# Substitutions in a minibinder against a DUF5071 protein

The target, a DUF5071 domain-containing protein from Pseudomonadota: MCSDLAALLPRDKFDTERAEAIVALGFPAVEPIVPALLEWMQDMNWPVAQVLQPFLAGIGTPLYPHLRRILQADDDV

The starting minibinder, 82 residues long: PPPPRIRMIMSREMAEELVEGLKKLAEKRPGLELVIEEEDLGENRVRVSIRSKKPGFEEAFVEVLEEILQIQAQILAILRNQ

Predicted complex (target, then binder):
Amino acid sequence: MCSDLAALLPRDKFDTERAEAIVALGFPAVEPIVPALLEWMQDMNWPVAQVLQPFLAGIGTPLYPHLRRILQADDDV
Amino acid sequence: PPPPRIRMIMSREMAEELVEGLKKLAEKRPGLELVIEEEDLGENRVRVSIRSKKPGFEEAFVEVLEEILQIQAQILAILRNQ
Repeated sequence: MCSDLAALLPRDKFDTERAEAIVALGFPAVEPIVPALLEWMQDMNWPVAQVLQPFLAGIGTPLYPHLRRILQADDDV
Repeated sequence: PPPPRIRMIMSREMAEELVEGLKKLAEKRPGLELVIEEEDLGENRVRVSIRSKKPGFEEAFVEVLEEILQIQAQILAILRNQ
């Protein structure tokens, strides 16, 4: 399961095809890779970030544990 | 441990709307003492930095990050309709 999801991770900031595939698969199916998806939010000018952002925002309260982990582990995001 | 910090780069238009939305959030949550800084990087790129004045405010900062996501979603919807 997780190895199949890793293949969906965008390769660069322009890989919107994989970003769209993630959105199509949806939450909670993609939950194991959500922390990696959140790292794309560091620059909203990136095409991948713009595709993923509304999807991540729509998850709601199930997203909070992942946000908490990022804030605790990251000194400078 | 250092207080949590969020840094994001965005267009000037998005930065203006985000900062306005975060000020409204701070009004609703008075214990949430945010420091919001903007750095103009040129070429319609602005770095917005948000941090808490108080250490140990991590859980409330999760709510700040969620609110940022909601504000950005609203901004993107508006921009895509142009």

Nothing was measured in a lab: the structures and the effect of every substitution were computer predictions.

Picture the site in two parts. At a target loop, the binder's first strand paired its I9 backbone with the target's Q42 and M44. Alongside, the binder's second helix lay across a mostly helical target surface running from Q50 to L71.

Substitutions were always in the binder, and the residues they touched were the target's. Each mutant was compared with the baseline, the best design up to that point.

## M10→Y + V62→W

We begin with two larger, aromatic side chains. M10 had grazed the target's M44 and N45, while V62 nestled among Y64, L67, R68 and L71. Computed binding went down, and the binder could not be placed reliably. Tryptophan may have overfilled valine's space, though the tyrosine could also have mattered.

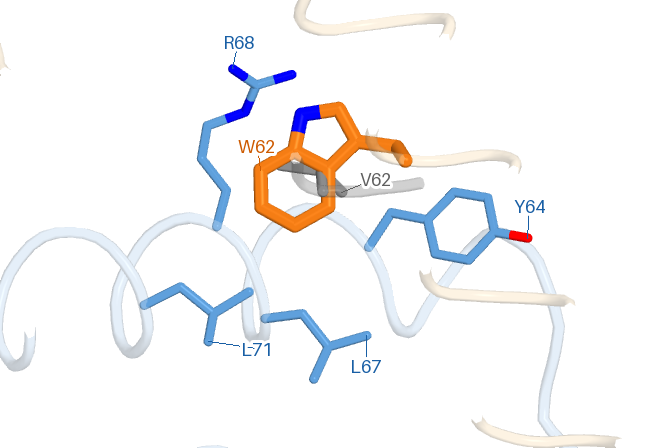
V62→W, with the old side chain gray, the new one orange, and target Y64, L67, R68 and L71 blue. Dashes in these pictures mark polar contacts in a single prediction; a bond that most other predictions lack is treated as absent in the text.

## R7→E + M8→P

On the first strand, R7 only brushed the target's Q42, and M8 rested against M41 and M44. This mutant ranked worse, with no dependable bound structure. Proline lacks a backbone NH and might have distorted the strand, but its effect was not separated from the charge reversal.

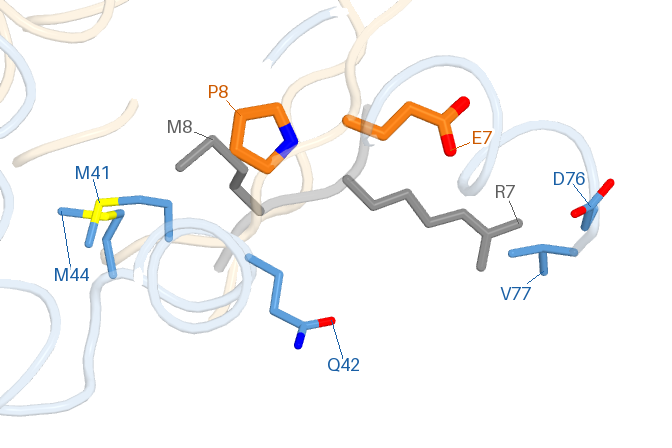
R7→E + M8→P, shown with target M41, Q42 and M44.

## S11→H + Q70→F

S11, in a binder loop, made slight contact with the target's N45. Q70, on the second helix, lay against A57 and hydrogen-bonded to its backbone. The modelled interaction got weaker and its geometry uncertain. Phenylalanine cannot make that hydrogen bond, which was one possible cost.

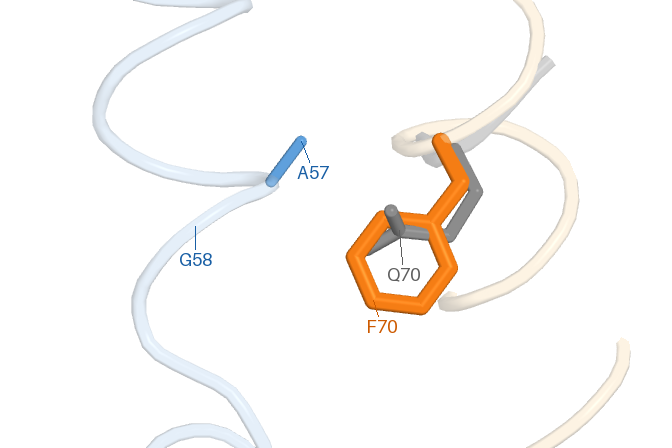
Q70→F beside target A57 and G58.

## E66→M

Here the second helix gave up a glutamate that leaned on the target's Y64. Computed binding went up, and this mutant became the baseline. Methionine kept Y64 and also reached G60, L63 and L67. That largely nonpolar patch probably preferred an uncharged side chain able to pack against it.

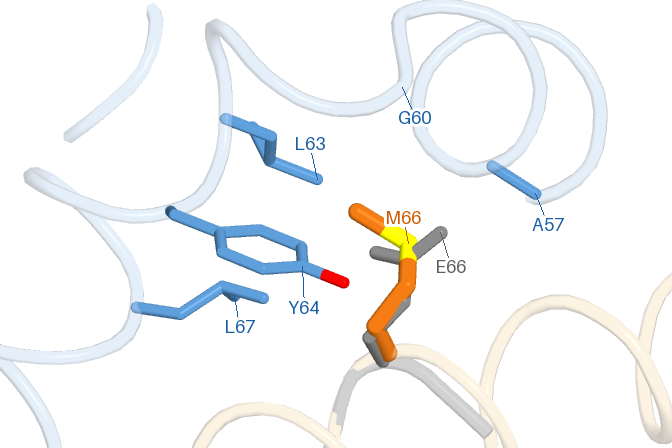
E66→M among target A57, G60, L63, Y64 and L67.

## M14→H + L76→Y

M14, on the first helix, touched the target's M44; L76, on the second, sat against Q50, Q53 and P54. The result was a poorer predicted binder with no trustworthy placement. Either polar ring may have fitted less well than the nonpolar chain it replaced.

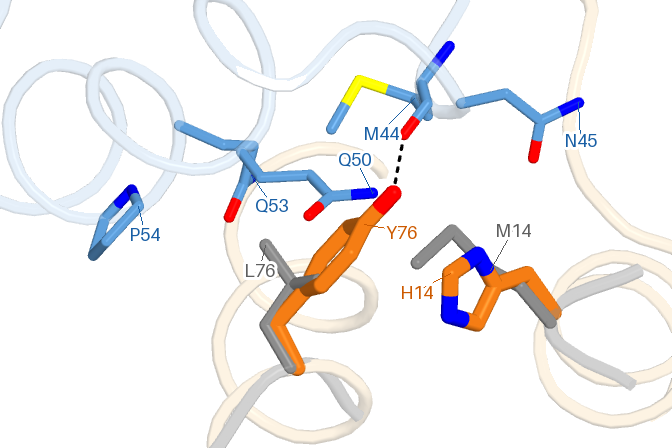
M14→H + L76→Y with target M44, Q50, Q53 and P54.

## F61→A + M66→H

On the second helix, F61 covered the target's L71, and M66 spanned G60, L63, Y64 and L67. The ranking hardly moved, so the baseline stayed. Alanine just grazed L71, histidine packed only against Y64, and the binder's L69 lost the target's L67. The contacts did not explain why these losses cost so little.

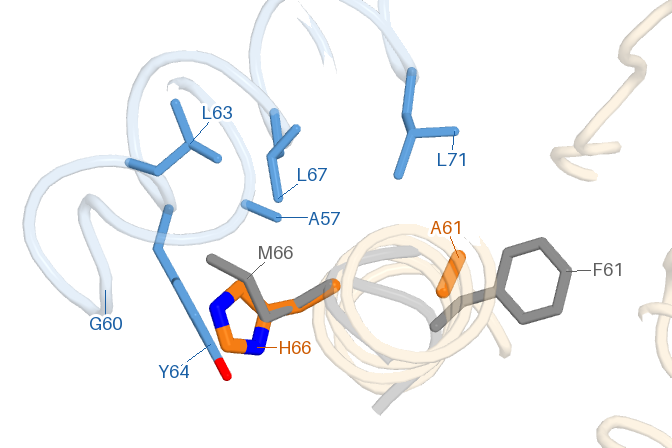
F61→A + M66→H with target G60, L63, Y64, L67 and L71.

## M8→H + E59→W

M8 lay against the target's M41 and M44, while E59, on the second helix, formed a salt bridge with R68. Computed binding fell sharply, leaving no reliable arrangement. Tryptophan could not supply the negative charge, and histidine put a polar ring beside methionines; either might have been responsible.

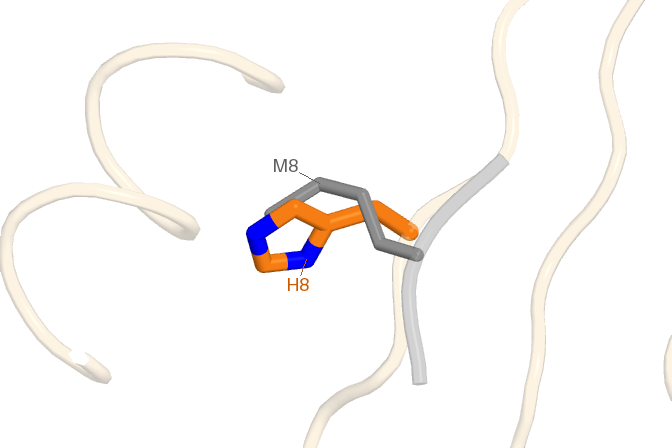
M8→H, with the old binder overlaid on the new pose and no target residue near enough to draw.

## R45→L + Q72→H

R45, on the binder's third strand, made a salt bridge with the target's D43. Q72, on the second helix, touched M44 and Q53. The pair was predicted to destabilize the complex greatly, and the binder's position became unclear. Losing the charge pair was a plausible cause, as was a poorly fitting histidine.

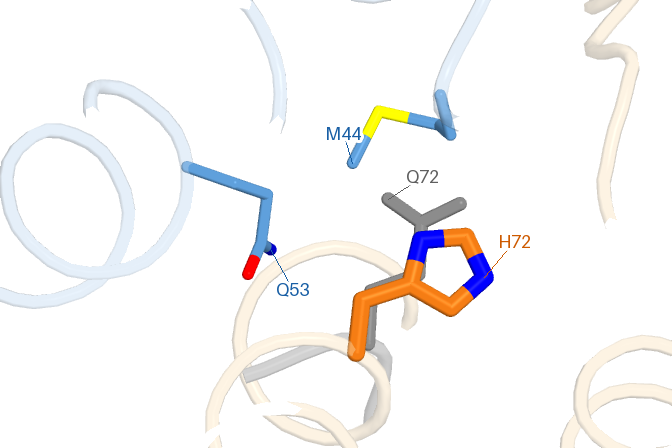
Q72→H beside target M44 and Q53.

## R7→F + A73→L

R7 had no lasting target contact in this baseline, and the backbone of A73 hydrogen-bonded to the target's Q53. The mutant ranked far worse, without a convincing bound structure. Perhaps leucine crowded a place where the second helix approached closely, although phenylalanine could not be excluded.

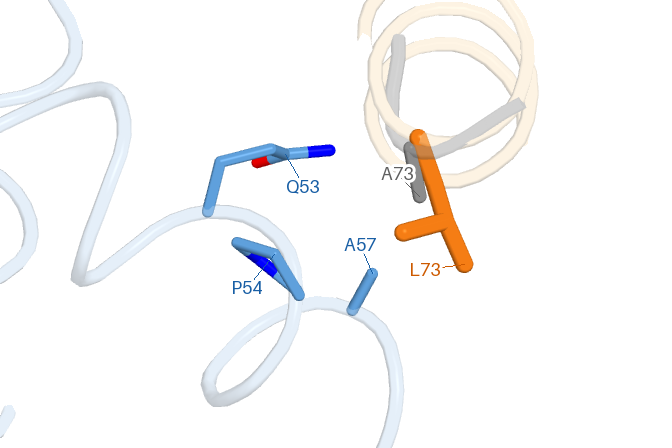
A73→L with target Q53, P54 and A57.

## E63→K + Q72→M

Both positions lay on the second helix, E63 brushing the target's Y64 and Q72 resting against M44 and Q53. The modelled interaction got stronger, and both substitutions joined E66→M in the baseline.

The new side chains kept the same partners. Elsewhere, binder F57 gained contact with the target's own Q72, and binder M8 lost M41. Methionine may have suited the nonpolar M44 better than glutamine or histidine, but the lysine could share the credit.

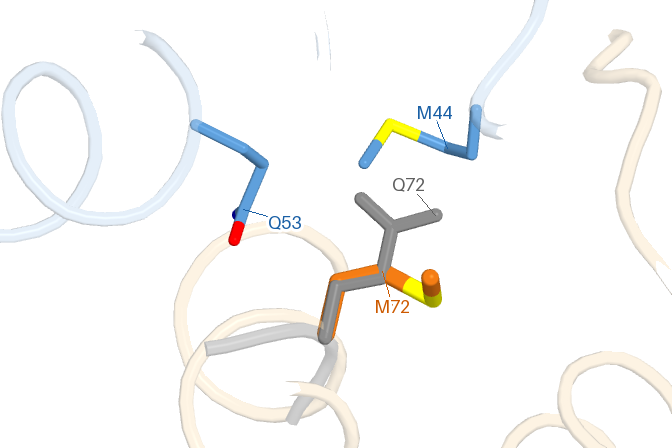
Q72→M beside target M44 and Q53.

## M8→S + A77→K

M8 still leaned on the target's M44, whereas A77, on the second helix, had no consistent partner. This was a much poorer predicted binder, with no settled placement. Lost methionine packing seemed the likelier cause, though the pair alone could not establish that.

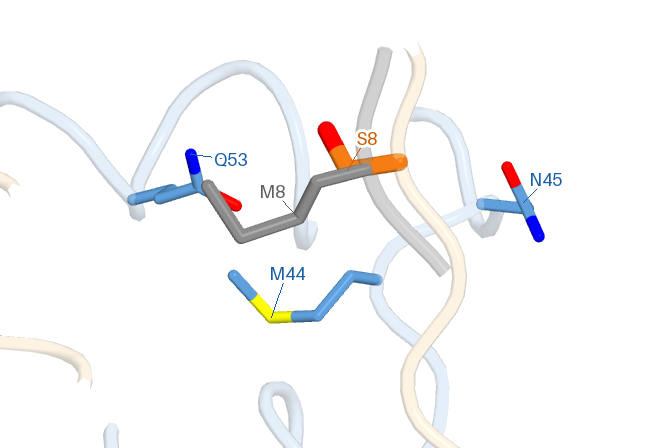
M8→S, with the old binder overlaid on the new pose and target M44, N45 and Q53 drawn.

## M8→S

Now take the serine alone, again replacing the methionine that touched the target's M44. Computed binding dropped steeply, and the binder could not be positioned with confidence. So serine was enough without A77→K, presumably because it was too short and polar to cover M44.

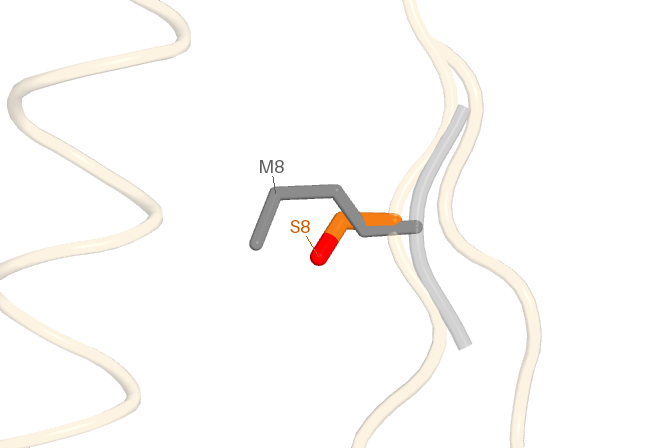
M8→S, with the old binder superimposed on the new pose and no target residue within drawing range.

## F61→H

This substitution exchanged one ring for another where F61 met the target's L71. It ranked worse. Histidine scarcely reached L71, and binder V62 lost L67, although binder F57, M66 and L76 gained contacts with L71, A57 and M44, respectively. Those gains apparently did not make up for the weaker nonpolar packing.

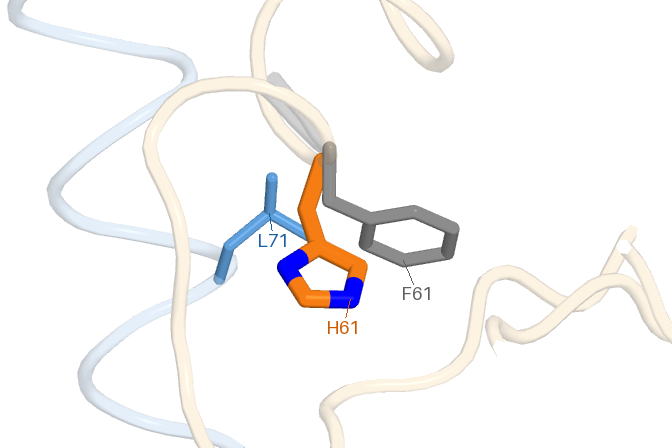
F61→H next to target L71.

## I6→F + M66→H

I6, on the first strand, grazed the target's L71, while M66 covered G60, L63, Y64 and L67. Together the substitutions were predicted to stabilize the complex, and both entered the baseline.

F6 made no stable target contact. H66 packed against G60 and Y64 and hydrogen-bonded to Y64. The backbone of binder N44 gained a hydrogen bond to target N45, and L76 reached M44, while F57 lost target Q72 and V62 lost L71. Histidine's hydrogen bond may have helped, but remember that it was absent in the earlier histidine mutant, so the surrounding substitutions probably mattered.

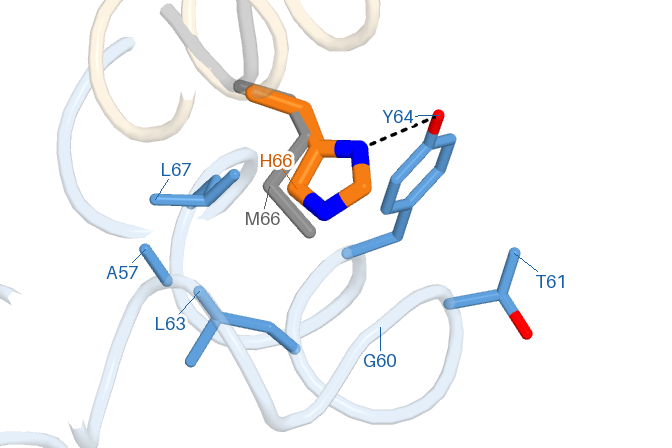
M66→H among target G60, L63, Y64 and L67.

## M8→Q + H66→N

M8 touched the target's M44, and H66 held G60 and Y64, including that hydrogen bond. The modelled interaction became much weaker, its geometry unresolved. Another polar residue at position 8 could have sufficed, judging from serine, though asparagine also removed histidine's ring.

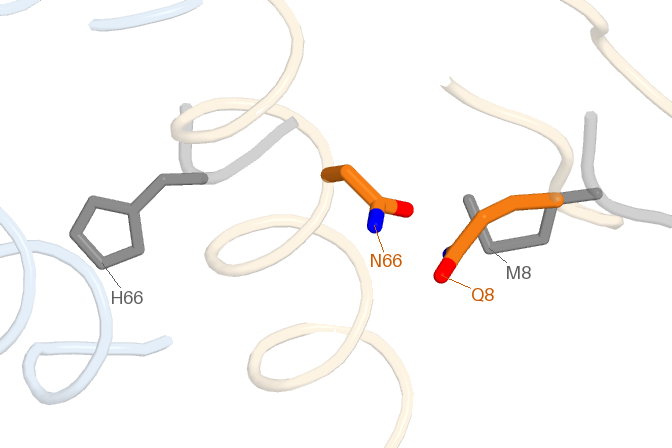
M8→Q + H66→N, with the old binder overlaid on the new pose and no target residue close enough to show.

## F6→P + M72→Q

F6 had no regular target partner; M72 lay against M44 and Q53. Computed binding went far down, and no credible placement emerged. Earlier baselines had tolerated glutamine at 72, which cast suspicion on proline in the strand, but neither substitution was isolated.

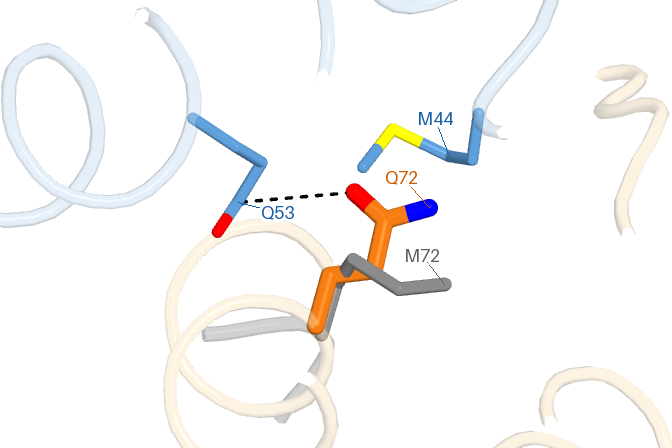
M72→Q beside target M44 and Q53.

## F61→A + K63→R

F61 rested on the target's L71, and K63 by now lay against Y64. This mutant ranked far worse. Both new residues only skimmed those partners, and binder N44 lost its hydrogen bond to target N45. Because F61→A had been tolerated in another pairing, the arginine or the changed background probably contributed.

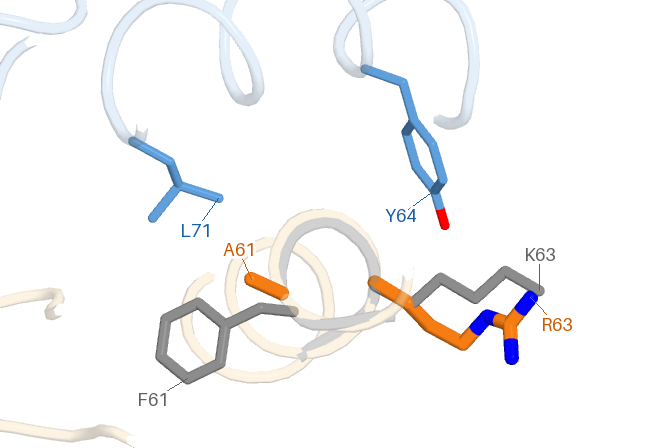
F61→A + K63→R with target Y64 and L71.

## S11→T + K63→M

In this baseline, the S11 backbone hydrogen-bonded to the target's N45, and K63 touched Y64. The pair was predicted to destabilize the complex. Methionine kept Y64, but threonine merely brushed N45. Binder N44 and H66 lost their hydrogen bonds to the target, and M14 lost M44. Small shifts may have loosened both parts of the site.

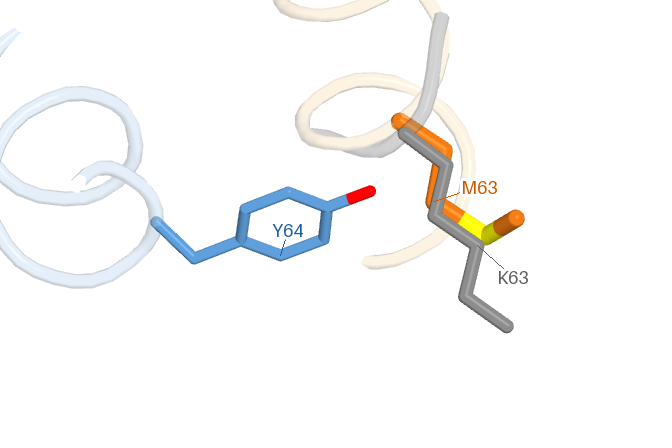
K63→M next to target Y64.

## V62→F + L65→Y

On the second helix, V62 touched the target's Y64 and R68, and L65 touched L67 and L71. The mutant was a far poorer predicted binder. Phenylalanine met L67, R68 and L71, tyrosine kept leucine's partners, and binder P4 gained L71. However, position 62 left Y64, and E59 lost its salt bridge to target R68. The added bulk may have displaced the helix.

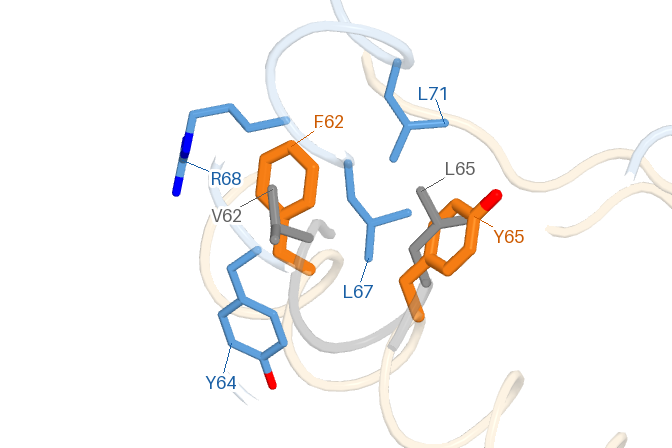
V62→F + L65→Y with target Y64, L67, R68 and L71.

## I6→F + E63→K + E66→H + Q72→M

The best design overall carried these four substitutions. It ranked far better than the start, and its interface was predicted with confidence.

Its sequence: PPPPRFRMIMSREMAEELVEGLKKLAEKRPGLELVIEEEDLGENRVRVSIRSKKPGFEEAFVKVLHEILQIMAQILAILRNQ

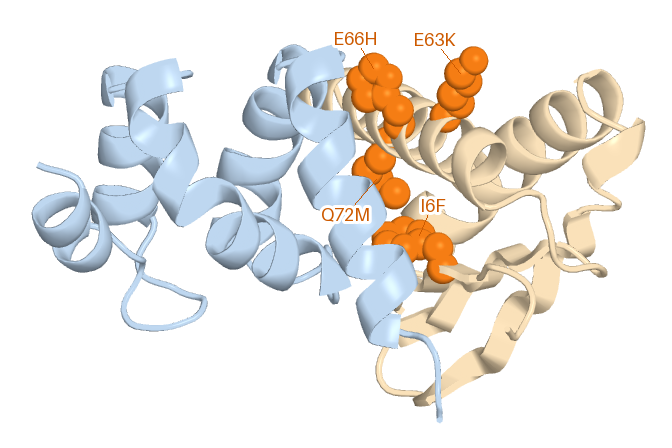
The whole final complex, with the target pale blue, the binder pale orange and side chains that differ from the start as orange spheres.

So what did this target want? At its loop, the predictions favored an intact binder strand pairing through I9, with methionines at 8, 14 and 72 around target M44. The evidence was clearest for M8. The best design also offered backbone hydrogen bonds from S11 and N44 to target N45.

Along the binder's second helix, they favored phenylalanine at 61, compact V62 and A73, and leucines at 65 and 76, with the untested L69 against target A57. Position 66 did best uncharged, as methionine or, in the final context, histidine bonded to target Y64 with K63 nearby. Binder Q70 kept its hydrogen bond to target A57, and R45 and E59 kept salt bridges to target D43 and R68.

The predictions argued against polar residues at 8, proline in the first strand, large rings at 62 and 65, and removing either salt bridge. Most of those warnings came from paired substitutions, so they were less certain than the cases against M8→S and F61→H.